The target is a DUF5678 domain-containing protein from Planctomycetota.

Target sequence: MNMQEFLKNRQQFCPDELAKYAGKFVAWSPDGSRILASDDDEFRLDATIKASGHDPADVLVSFVPYPDEVILGGGGIVE

Starting nanobody, numbered sequentially along the chain: QVQLVESGGGLVQAGGSLRLSCAASGRTRSIITMAWFRQAPGKEREFVAAVILEVLTRYADSVKGRFTISRDNAKNTVFLQMNSLKPEDTAVYYCAAGNTFQLSPRESEYAYWGQGTQVTVSS

Predicted complex (target, then binder):
């Protein structure tokens, strides 16, 4: 994985699209440009990741915070 | 499901250097941000530094230029290189990990915490 490229693509992901996943865990494509799967339960994601043709061990998973749970003022260089 | 274990703390004279390590184990796939916090006796725990993946970093003003955070994702390990240590750096240093893409100075943004390692800087 190229971590700089991943982070660049992730930071460019549409904020309005990401907000649809608030309160859920999301699995990211290896290049950080797409959401492969989402679930309220991080542990259920493995089956969905496998169904999408990816090895769960190679996929980054992040939590998408609710808008009212983020740092006031938008938290620097992240979502 | 994630365990964090700090190491590398100890006693050092002012002006000296120390390197802390924090190894993550368990379900580390969701660890996006890793951070160091510290707590001096009788004080609130305070932010020291954070890193997203191996790329983006943030430092508290009090340590900027003296401390360097780095991360080896293949080893699930974060490091804190502490140079030019001062007696006021004396604290228990805690490793923390978060599952969001935030370089946050707030404790509440970090889901996992280590037990801490003591750093003592003598004058």
């Amino acid at each position: 994985m190229n971590m700089q490229e991943f982070l660049k693509n992730r930071q460019q992901f549409c904020p309005d699209e990401l907000a649809k996943y608030a309160g859920k865990f999301v699995a990211w494509s290896p290049d950080g440009s797409r959401i492969l799967a989402s679930d309220d339960d991080e542990f259920r994601l493995d089956a969905t990741i496998k169904a999408s043709g990816h090895d769960p061990a190679d996929v980054l998973v992040s939590f998408v915070p609710y808008p009212d749970e983020v740092i006031l003022g938008g938290g620097g260089i992240v979502e | 499901q994630v365990q964090l274990v700090e190491s590398g703390g100890g006693l050092v004279q002012a002006g000296g250097s120390l390197r802390l390590s924090c190894a993550a184990s368990g379900r580390t796939r969701s660890i996006i941000t890793m951070a160091w916090f510290r707590q001096a006796p009788g004080k609130e725990r305070e932010f020291v530094a954070a890193v997203i993946l191996e790329v983006l970093t943030r430092y508290a003003d009090s340590v900027k230029g003296r401390f360097t955070i780095s991360r080896d994702n293949a080893k699930n390990t974060v490091f804190l290189q502490m140079n030019s240590l001062k007696p006021e750096d004396t604290a228990v240093y805690y490793c923390a990990a978060g599952n969001t893409f935030q370089l946050s100075p707030r404790e509440s943004e970090y889901a996992y915490w280590g037990q801490g390692t003591q750093v003592t800087v003598s004058s």

Every structure and every effect described here was computed by a structure prediction model; binding itself was never measured.

The first variant carried one swap in the second binding loop (CDR2), Leu56 to Ile, and its predicted effect was neutral. Leu56 had packed against the target's Leu7; Ile56 kept that contact and added the target's Ile77. Nearby, the binder's Arg29 moved its packing from the target's Val59 and Val61 to Pro56. The two side chains are similarly sized and equally greasy, which probably explains the tie. The starting design remained the working design.

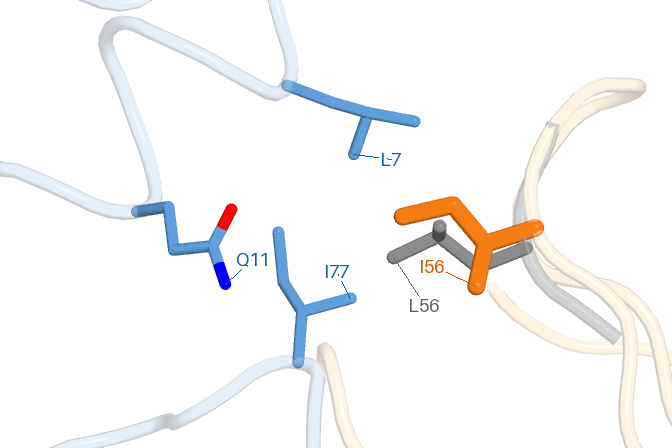
Close-up of Leu56 to Ile, with the old side chain in gray, the new one in orange and the target's Leu7, Gln11 and Ile77 in blue. In every panel, a dashed line is a polar contact in that particular model; the text follows the consensus of the predictions, so the two can differ.

Next came Arg29 to Ile in the first loop (CDR1), a swap the calculation disfavored. Arg29 had formed a salt bridge with the target's Asp46, and its side chain had hydrogen-bonded to the backbone of Pro56. Ile29 still packed on Pro56, Val59 and Val61, and its backbone bonded to that of Val61, but an uncharged side chain cannot pair with Asp46. That lost charge is the likeliest reason for the drop. Arg29 stayed.

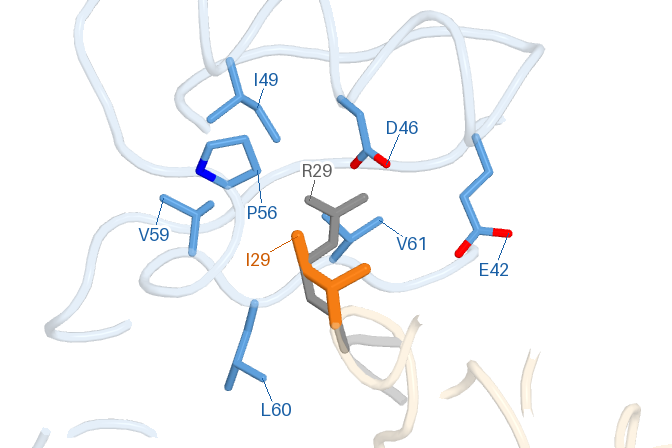
Close-up of Arg29 to Ile, with the target's Glu42, Asp46, Ile49, Pro56, Val59, Leu60 and Val61.

A variant with four swaps followed: Ile52 to Tyr, Glu54 to Pro and Leu56 to Thr in CDR2, and Gln102 to His in the third loop (CDR3). The predicted effect was strongly negative. In the working design, Ile52 and Leu56 packed on the target's Leu7, Glu54 on Met3 and Gln102 on Val78. The model could not place the variant confidently, so its new contacts cannot be read. Putting polar groups against Leu7 may have hurt, though the swaps cannot be separated. None was kept.

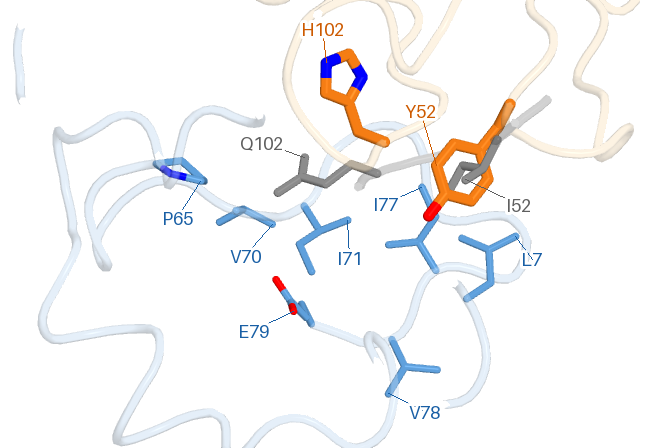
Close-up of Gln102 to His and Ile52 to Tyr, with the target's Leu7, Pro65, Val70, Ile71, Ile77, Val78 and Glu79.

The variant with Arg27 to Lys, Arg29 to Asn, Phe101 to Tyr and Glu109 to Asp was also disfavored, though less severely. Arg27, in CDR1, had formed salt bridges with the target's Glu42 and Asp46, while Phe101, in CDR3, had packed among Phe6, Leu7, Arg10 and Ser62. Glu109 had no steady contact. The new pose was uncertain. One plausible cost was Asn29, which has no charge to offer Asp46, but the blame remains shared. The working design did not change.

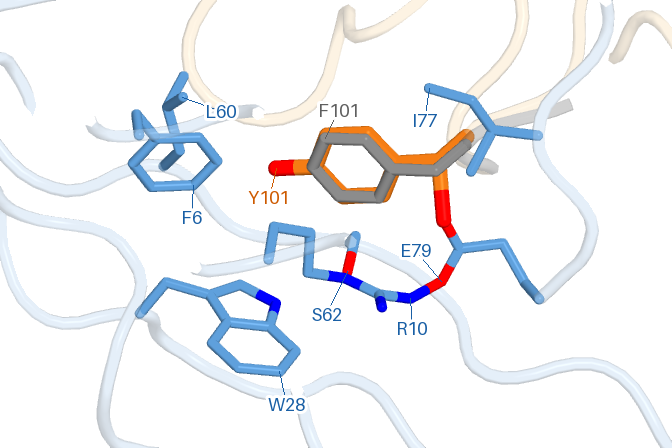
Close-up of Phe101 to Tyr, with the target's Phe6, Arg10, Trp28, Leu60, Ser62, Ile77 and Glu79.

Arg27 to Pro, Arg29 to Lys, Leu56 to Gly and Phe101 to Trp were then tried together, and the predicted effect was strongly negative. The swaps touched both the charged CDR1 patch and the greasy contacts of Leu56 and Phe101, and no reliable placement emerged. Pro27 cannot supply the positive charge that had faced Glu42 and Asp46, which may be part of the cause. All four were dropped.

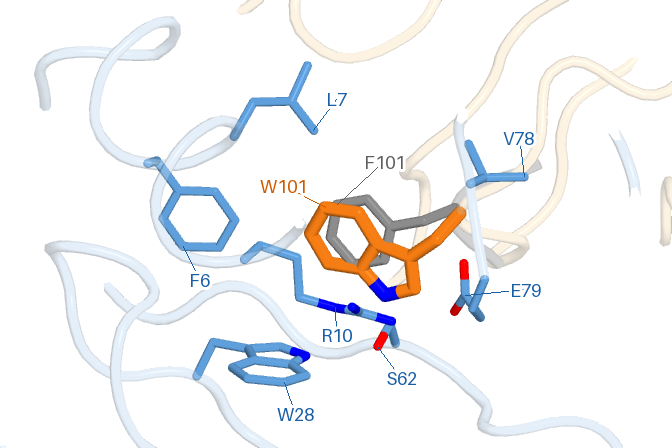
Close-up of Phe101 to Trp, the variant laid onto the earlier design's pose, with the target's Phe6, Leu7, Arg10, Trp28, Ser62, Val78 and Glu79.

A variant combining Glu54 to Asp, Asn99 to Arg, Gln102 to Tyr and Glu109 to Asn came out level with the working design. Asp54 kept the contact with the target's Met3. Arg99 kept its backbone bond to Phe63 but packed on Phe25 instead of Phe63. Tyr102 reached Pro65, Ile77, Val78 and Glu79, beyond the Val78 touched by Gln102. Meanwhile Arg29 lost Val59 and the framework's Asn73 lost Met3; these losses may have offset the gains. The swaps were not carried forward.

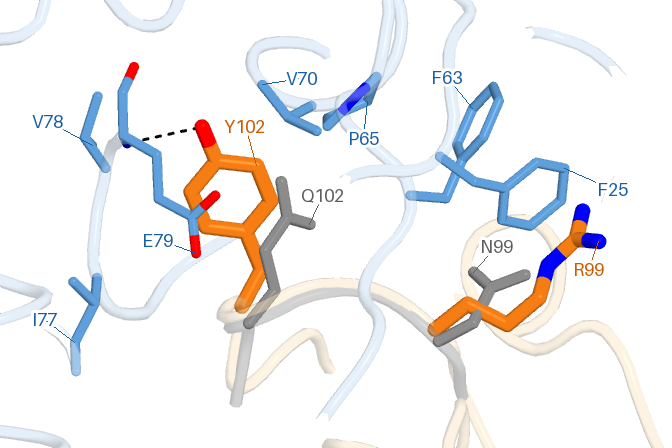
Close-up of Gln102 to Tyr and Asn99 to Arg, with the target's Phe25, Phe63, Pro65, Val70, Ile77, Val78 and Glu79.

Leu53 to Tyr, a single CDR2 swap, was strongly disfavored by the calculation. Leu53 had only grazed the target's Met3, Phe6 and Leu60, yet replacing it left no trustworthy pose. Tyrosine is larger and carries a hydroxyl, which may suit this greasy surrounding poorly. Leu53 was retained.

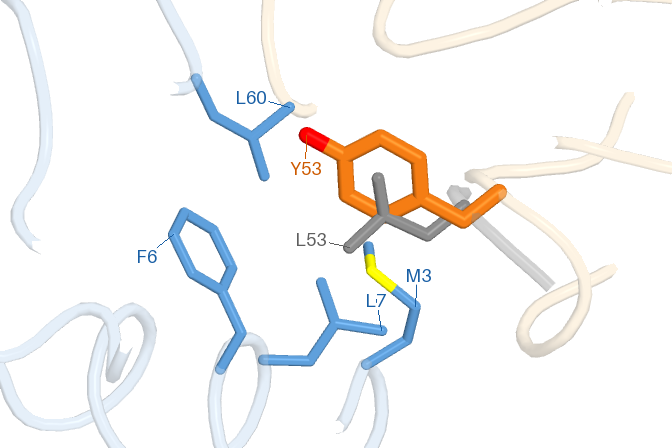
Close-up of Leu53 to Tyr, with the target's Met3, Phe6, Leu7 and Leu60.

With Arg29 to Gln, Ile32 to Phe, Leu56 to Tyr and Tyr112 to Phe, the predicted effect was again strongly negative. Ile32, in CDR1, had packed on the target's Leu60 and Ser62; Tyr112 had no steady contact. The variant's own contacts could not be resolved. Gln29 is neutral and so could not replace the salt bridge to Asp46, a likely but not isolated cost. The working design stood.

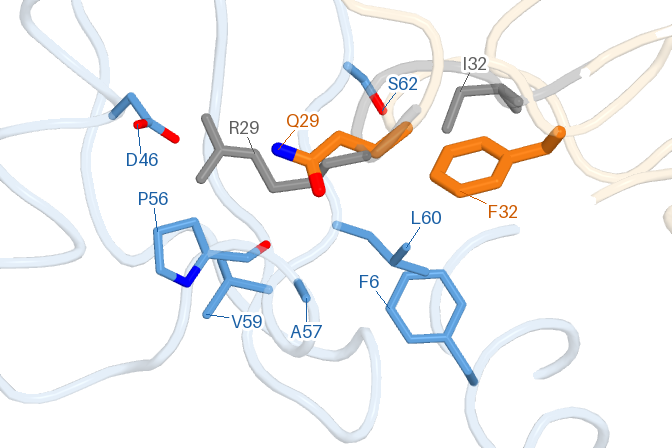
Close-up of Arg29 to Gln and Ile32 to Phe, with the target's Phe6, Asp46, Pro56, Ala57, Val59, Leu60 and Ser62.

Gln102 to Leu, made alone, had a neutral predicted effect. Gln102 had packed on the target's Val78, whereas Leu102 made only light contact with Gly76 and Val78. Exchanging a polar side chain for a greasy one mattered little, perhaps because neither was held tightly. Gln102 was kept.

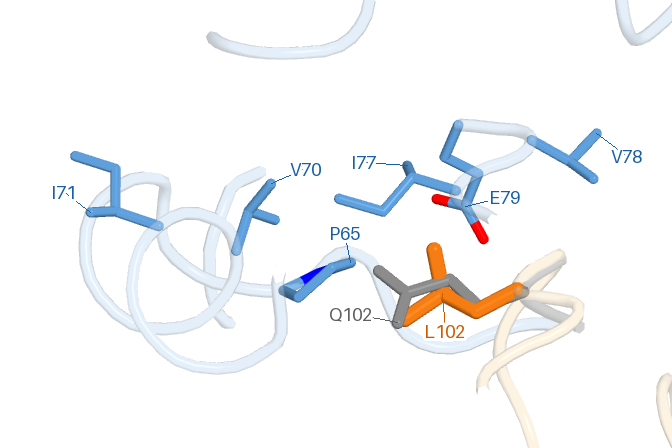
Close-up of Gln102 to Leu, with the target's Pro65, Val70, Ile71, Ile77, Val78 and Glu79.

For Ile52 to Leu in CDR2, the predicted effect was positive. Leu52 held on to the target's Leu7 and added Val78, and Arg29 gained a backbone bond to Val61 while losing its packing on Val59 and Val61. The wider greasy contact is a reasonable explanation. Leu52 was carried forward, and this variant became the working design.

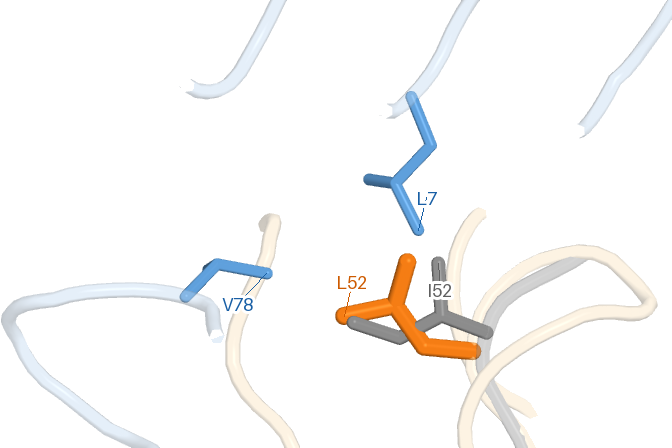
Close-up of Ile52 to Leu, with the target's Leu7 and Val78.

On that background, Asn99 to Leu in CDR3 was disfavored. Leu99 kept the backbone bond to the target's Phe63 but packed on Phe25 rather than Phe63. Arg99 had made the same contacts in a combination that scored level, so contacts alone do not explain the loss; a greasy side chain may simply suit this spot less than a polar one. Asn99 stayed.

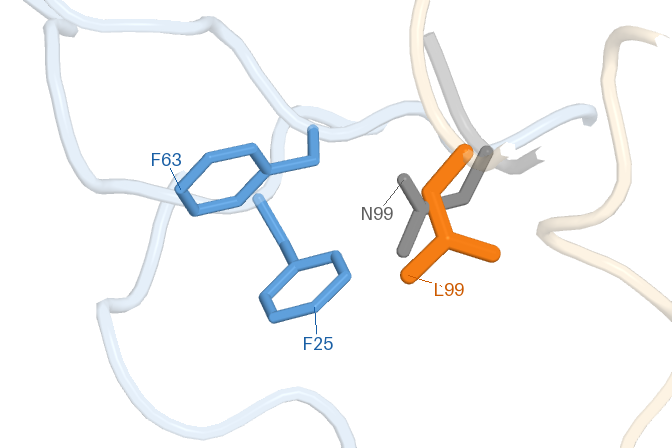
Close-up of Asn99 to Leu, with the target's Phe25 and Phe63.

Gln102 to Tyr, now tested alone, was neutral by the calculation. Gln102 had packed on the target's Gly75; Tyr102 packed on Val70, Ile71 and Val78, and the binder's Arg58 formed a salt bridge with Glu79. Why these additions brought no predicted benefit is not evident from the contacts. The swap was left out.

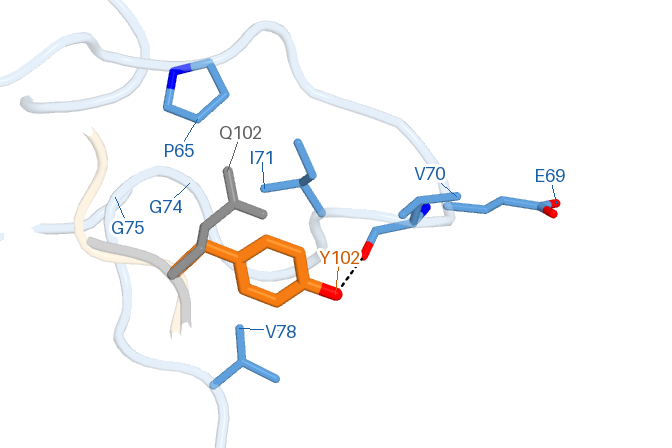
Close-up of Gln102 to Tyr, with the target's Pro65, Glu69, Val70, Ile71, Gly74, Gly75 and Val78.

Phe101 to Ala, also a lone swap, had a strongly negative predicted effect. Phe101 had packed on the target's Phe6, Leu7, Arg10 and Ser62, and without it the model lost its confidence in the pose. Alanine is too small to fill the space of an aromatic ring, the probable cause. Phe101 was restored.

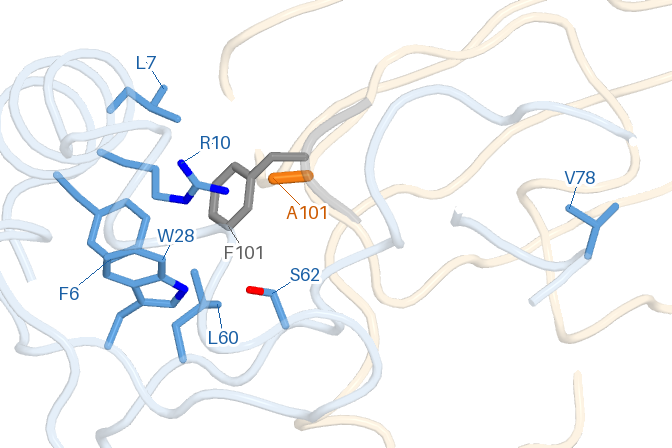
Close-up of Phe101 to Ala, with the target's Phe6, Leu7, Arg10, Trp28, Leu60, Ser62 and Val78.

The variant with Ser30 to Tyr, Glu54 to Asp, Arg58 to Glu and Gln102 to Tyr was strongly favored. Ser30, in CDR1, had hydrogen-bonded to the target's Glu42; Tyr30 packed on Phe25 and Val61 instead. Asp54 packed on Met3, which Glu54 had only brushed. Tyr102 made light contacts around Val70, Gly74, Gly75 and Ile77, and residue 58 touched nothing steadily before or after. Arg29 gained a salt bridge with Glu42, while Arg27 lost its link to Asp46. Tyr30's aromatic contact may have helped, but no single swap can be credited. All four joined Leu52 in the new working design.

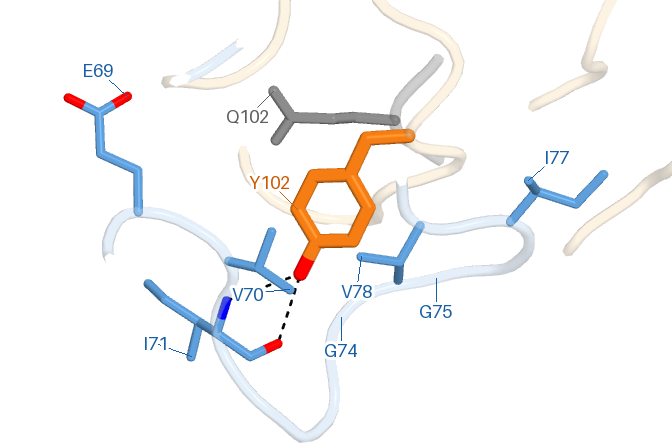
Close-up of Gln102 to Tyr, with the target's Glu69, Val70, Ile71, Gly74, Gly75, Ile77 and Val78.

Tyr30 to Ser, Asp54 to Glu, Asn99 to Val and Tyr102 to Arg followed, with a strongly negative predicted effect. Ser30 regained the bond to the target's Glu42 and touched Val61, but contact with Phe25 disappeared there and at Val99. Glu54 merely skimmed Met3, Arg102 packed on Pro65 and Val70, and Arg29 lost its salt bridge with Glu42. Losing aromatic contact at position 30 may have contributed. The working design was unchanged.

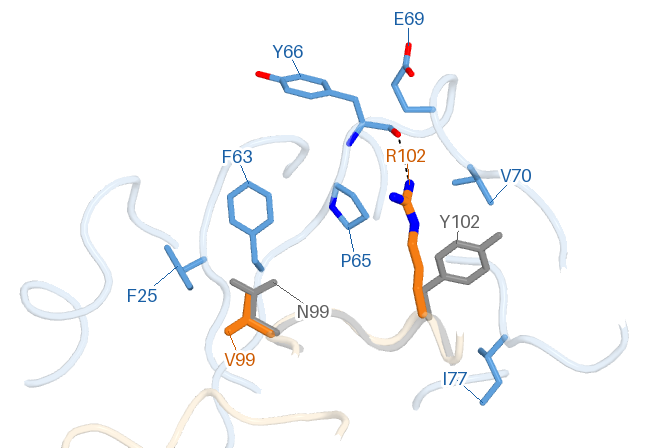
Close-up of Tyr102 to Arg and Asn99 to Val, with the target's Phe25, Phe63, Pro65, Tyr66, Glu69, Val70 and Ile77.

Arg27 to Asn, Arg29 to Gln, Val55 to Leu and Ser104 to Ala were strongly disfavored as a set. Asn27 had no steady contact, and Gln29 kept only its backbone bond to the target's Val61, so the salt bridges to Glu42 and Asp46 vanished. Leu55 preserved the contacts with Met3, Gln4 and Leu7, and Ala104 brushed Gly74 and Gly75. Loss of both positive charges is the most plausible cause. Both arginines stayed.

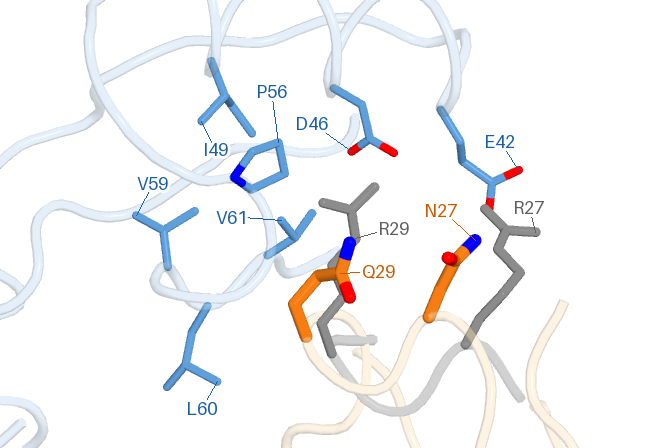
Close-up of Arg29 to Gln and Arg27 to Asn, with the target's Glu42, Asp46, Ile49, Pro56, Val59, Leu60 and Val61.

Ile31 to Leu, Asp54 to Pro, Asn99 to Ser and Leu103 to Tyr together had a strongly negative predicted effect. Ile31 and Leu103 had been marginal, near the target's Leu60 and near Gly76 and Ile77, whereas Asp54 and Asn99 made firmer contacts. The variant's pose was unclear. Proline's rigid backbone may have disturbed CDR2, but nothing isolates it. No swap was retained.

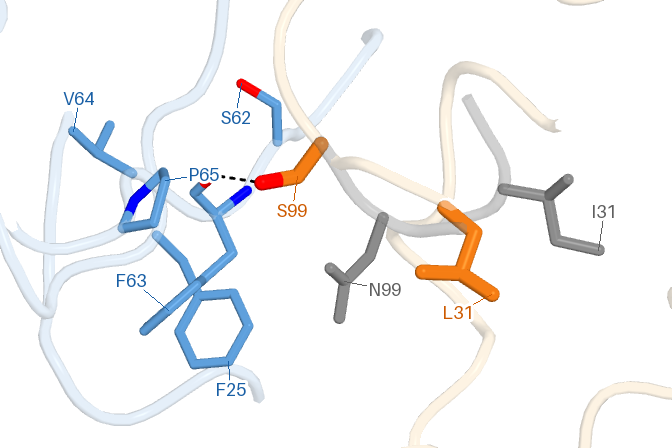
Close-up of Asn99 to Ser and Ile31 to Leu, with the target's Phe25, Ser62, Phe63, Val64 and Pro65.

Arg27 to Tyr, Asn99 to Ile, Ser104 to Tyr and Pro105 to Asn were likewise strongly disfavored. Arg27 had paired with the target's Glu42, and Asn99 had packed on Phe25 and Phe63; residues 104 and 105 lacked steady contacts. No dependable pose was available to show what replaced them. Tyr27 carries no positive charge for Glu42, one possible cost among several. The working design held.

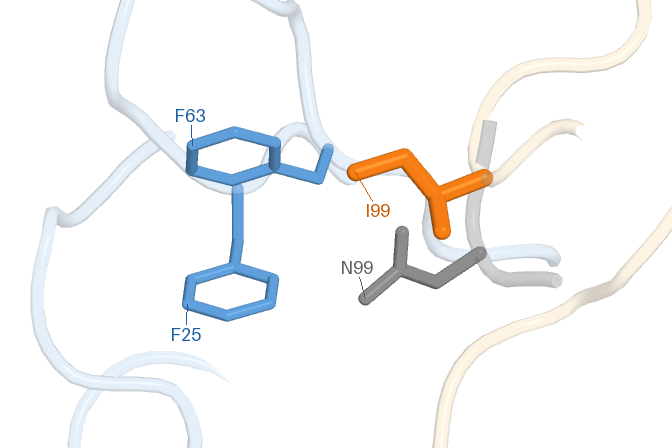
Close-up of Asn99 to Ile, with the target's Phe25 and Phe63.

The best design overall therefore carried Leu52, Tyr30, Asp54, Glu58 and Tyr102, and its predicted gain over the start was large: QVQLVESGGGLVQAGGSLRLSCAASGRTRYIITMAWFRQAPGKEREFVAAVLLDVLTEYADSVKGRFTISRDNAKNTVFLQMNSLKPEDTAVYYCAAGNTFYLSPRESEYAYWGQGTQVTVSS

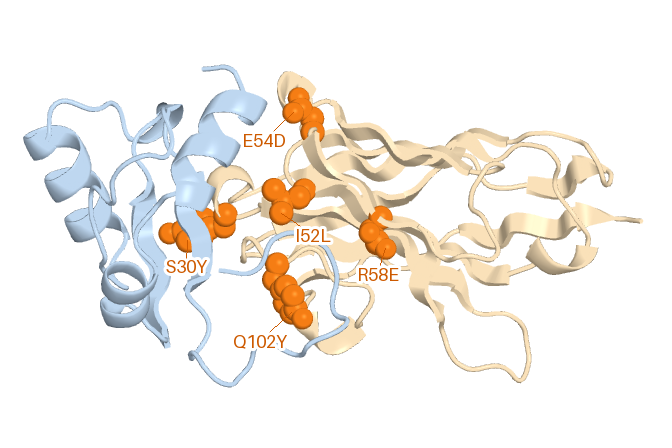
The whole final complex, with the target in pale blue, the binder in pale orange and the side chains that differ from the start shown as orange spheres.

The predictions favored a binder that matches an acidic patch beside a greasy surface. Arg29 is the best-supported charged position: its lone swap to Ile was disfavored, and every combination that replaced it also fell. Arg27 appears to help at Glu42, but it was only ever changed alongside other residues. Phe101 should stay a large aromatic; Ala was strongly disfavored alone, while Tyr and Trp failed only in mixed variants. In CDR2, Leu52 suited the region around Leu7, position 56 accepted Leu or Ile, and Leu53 should not become Tyr. Asp54 appeared in the best design, and Pro54 only in failing combinations.

Asn99 is the safest choice beside Phe25 and Phe63: Leu was disfavored alone, Val, Ile and Ser fell in combinations, and Arg was tolerated in one. Position 102 was permissive, with Leu and Tyr both neutral alone. Tyr30 is promising against Phe25 and Val61, though it and Glu58 were never tested singly. The main things to avoid are removing the CDR1 positive charges, shrinking Phe101 and placing bulky polar groups among the greasy CDR2 contacts.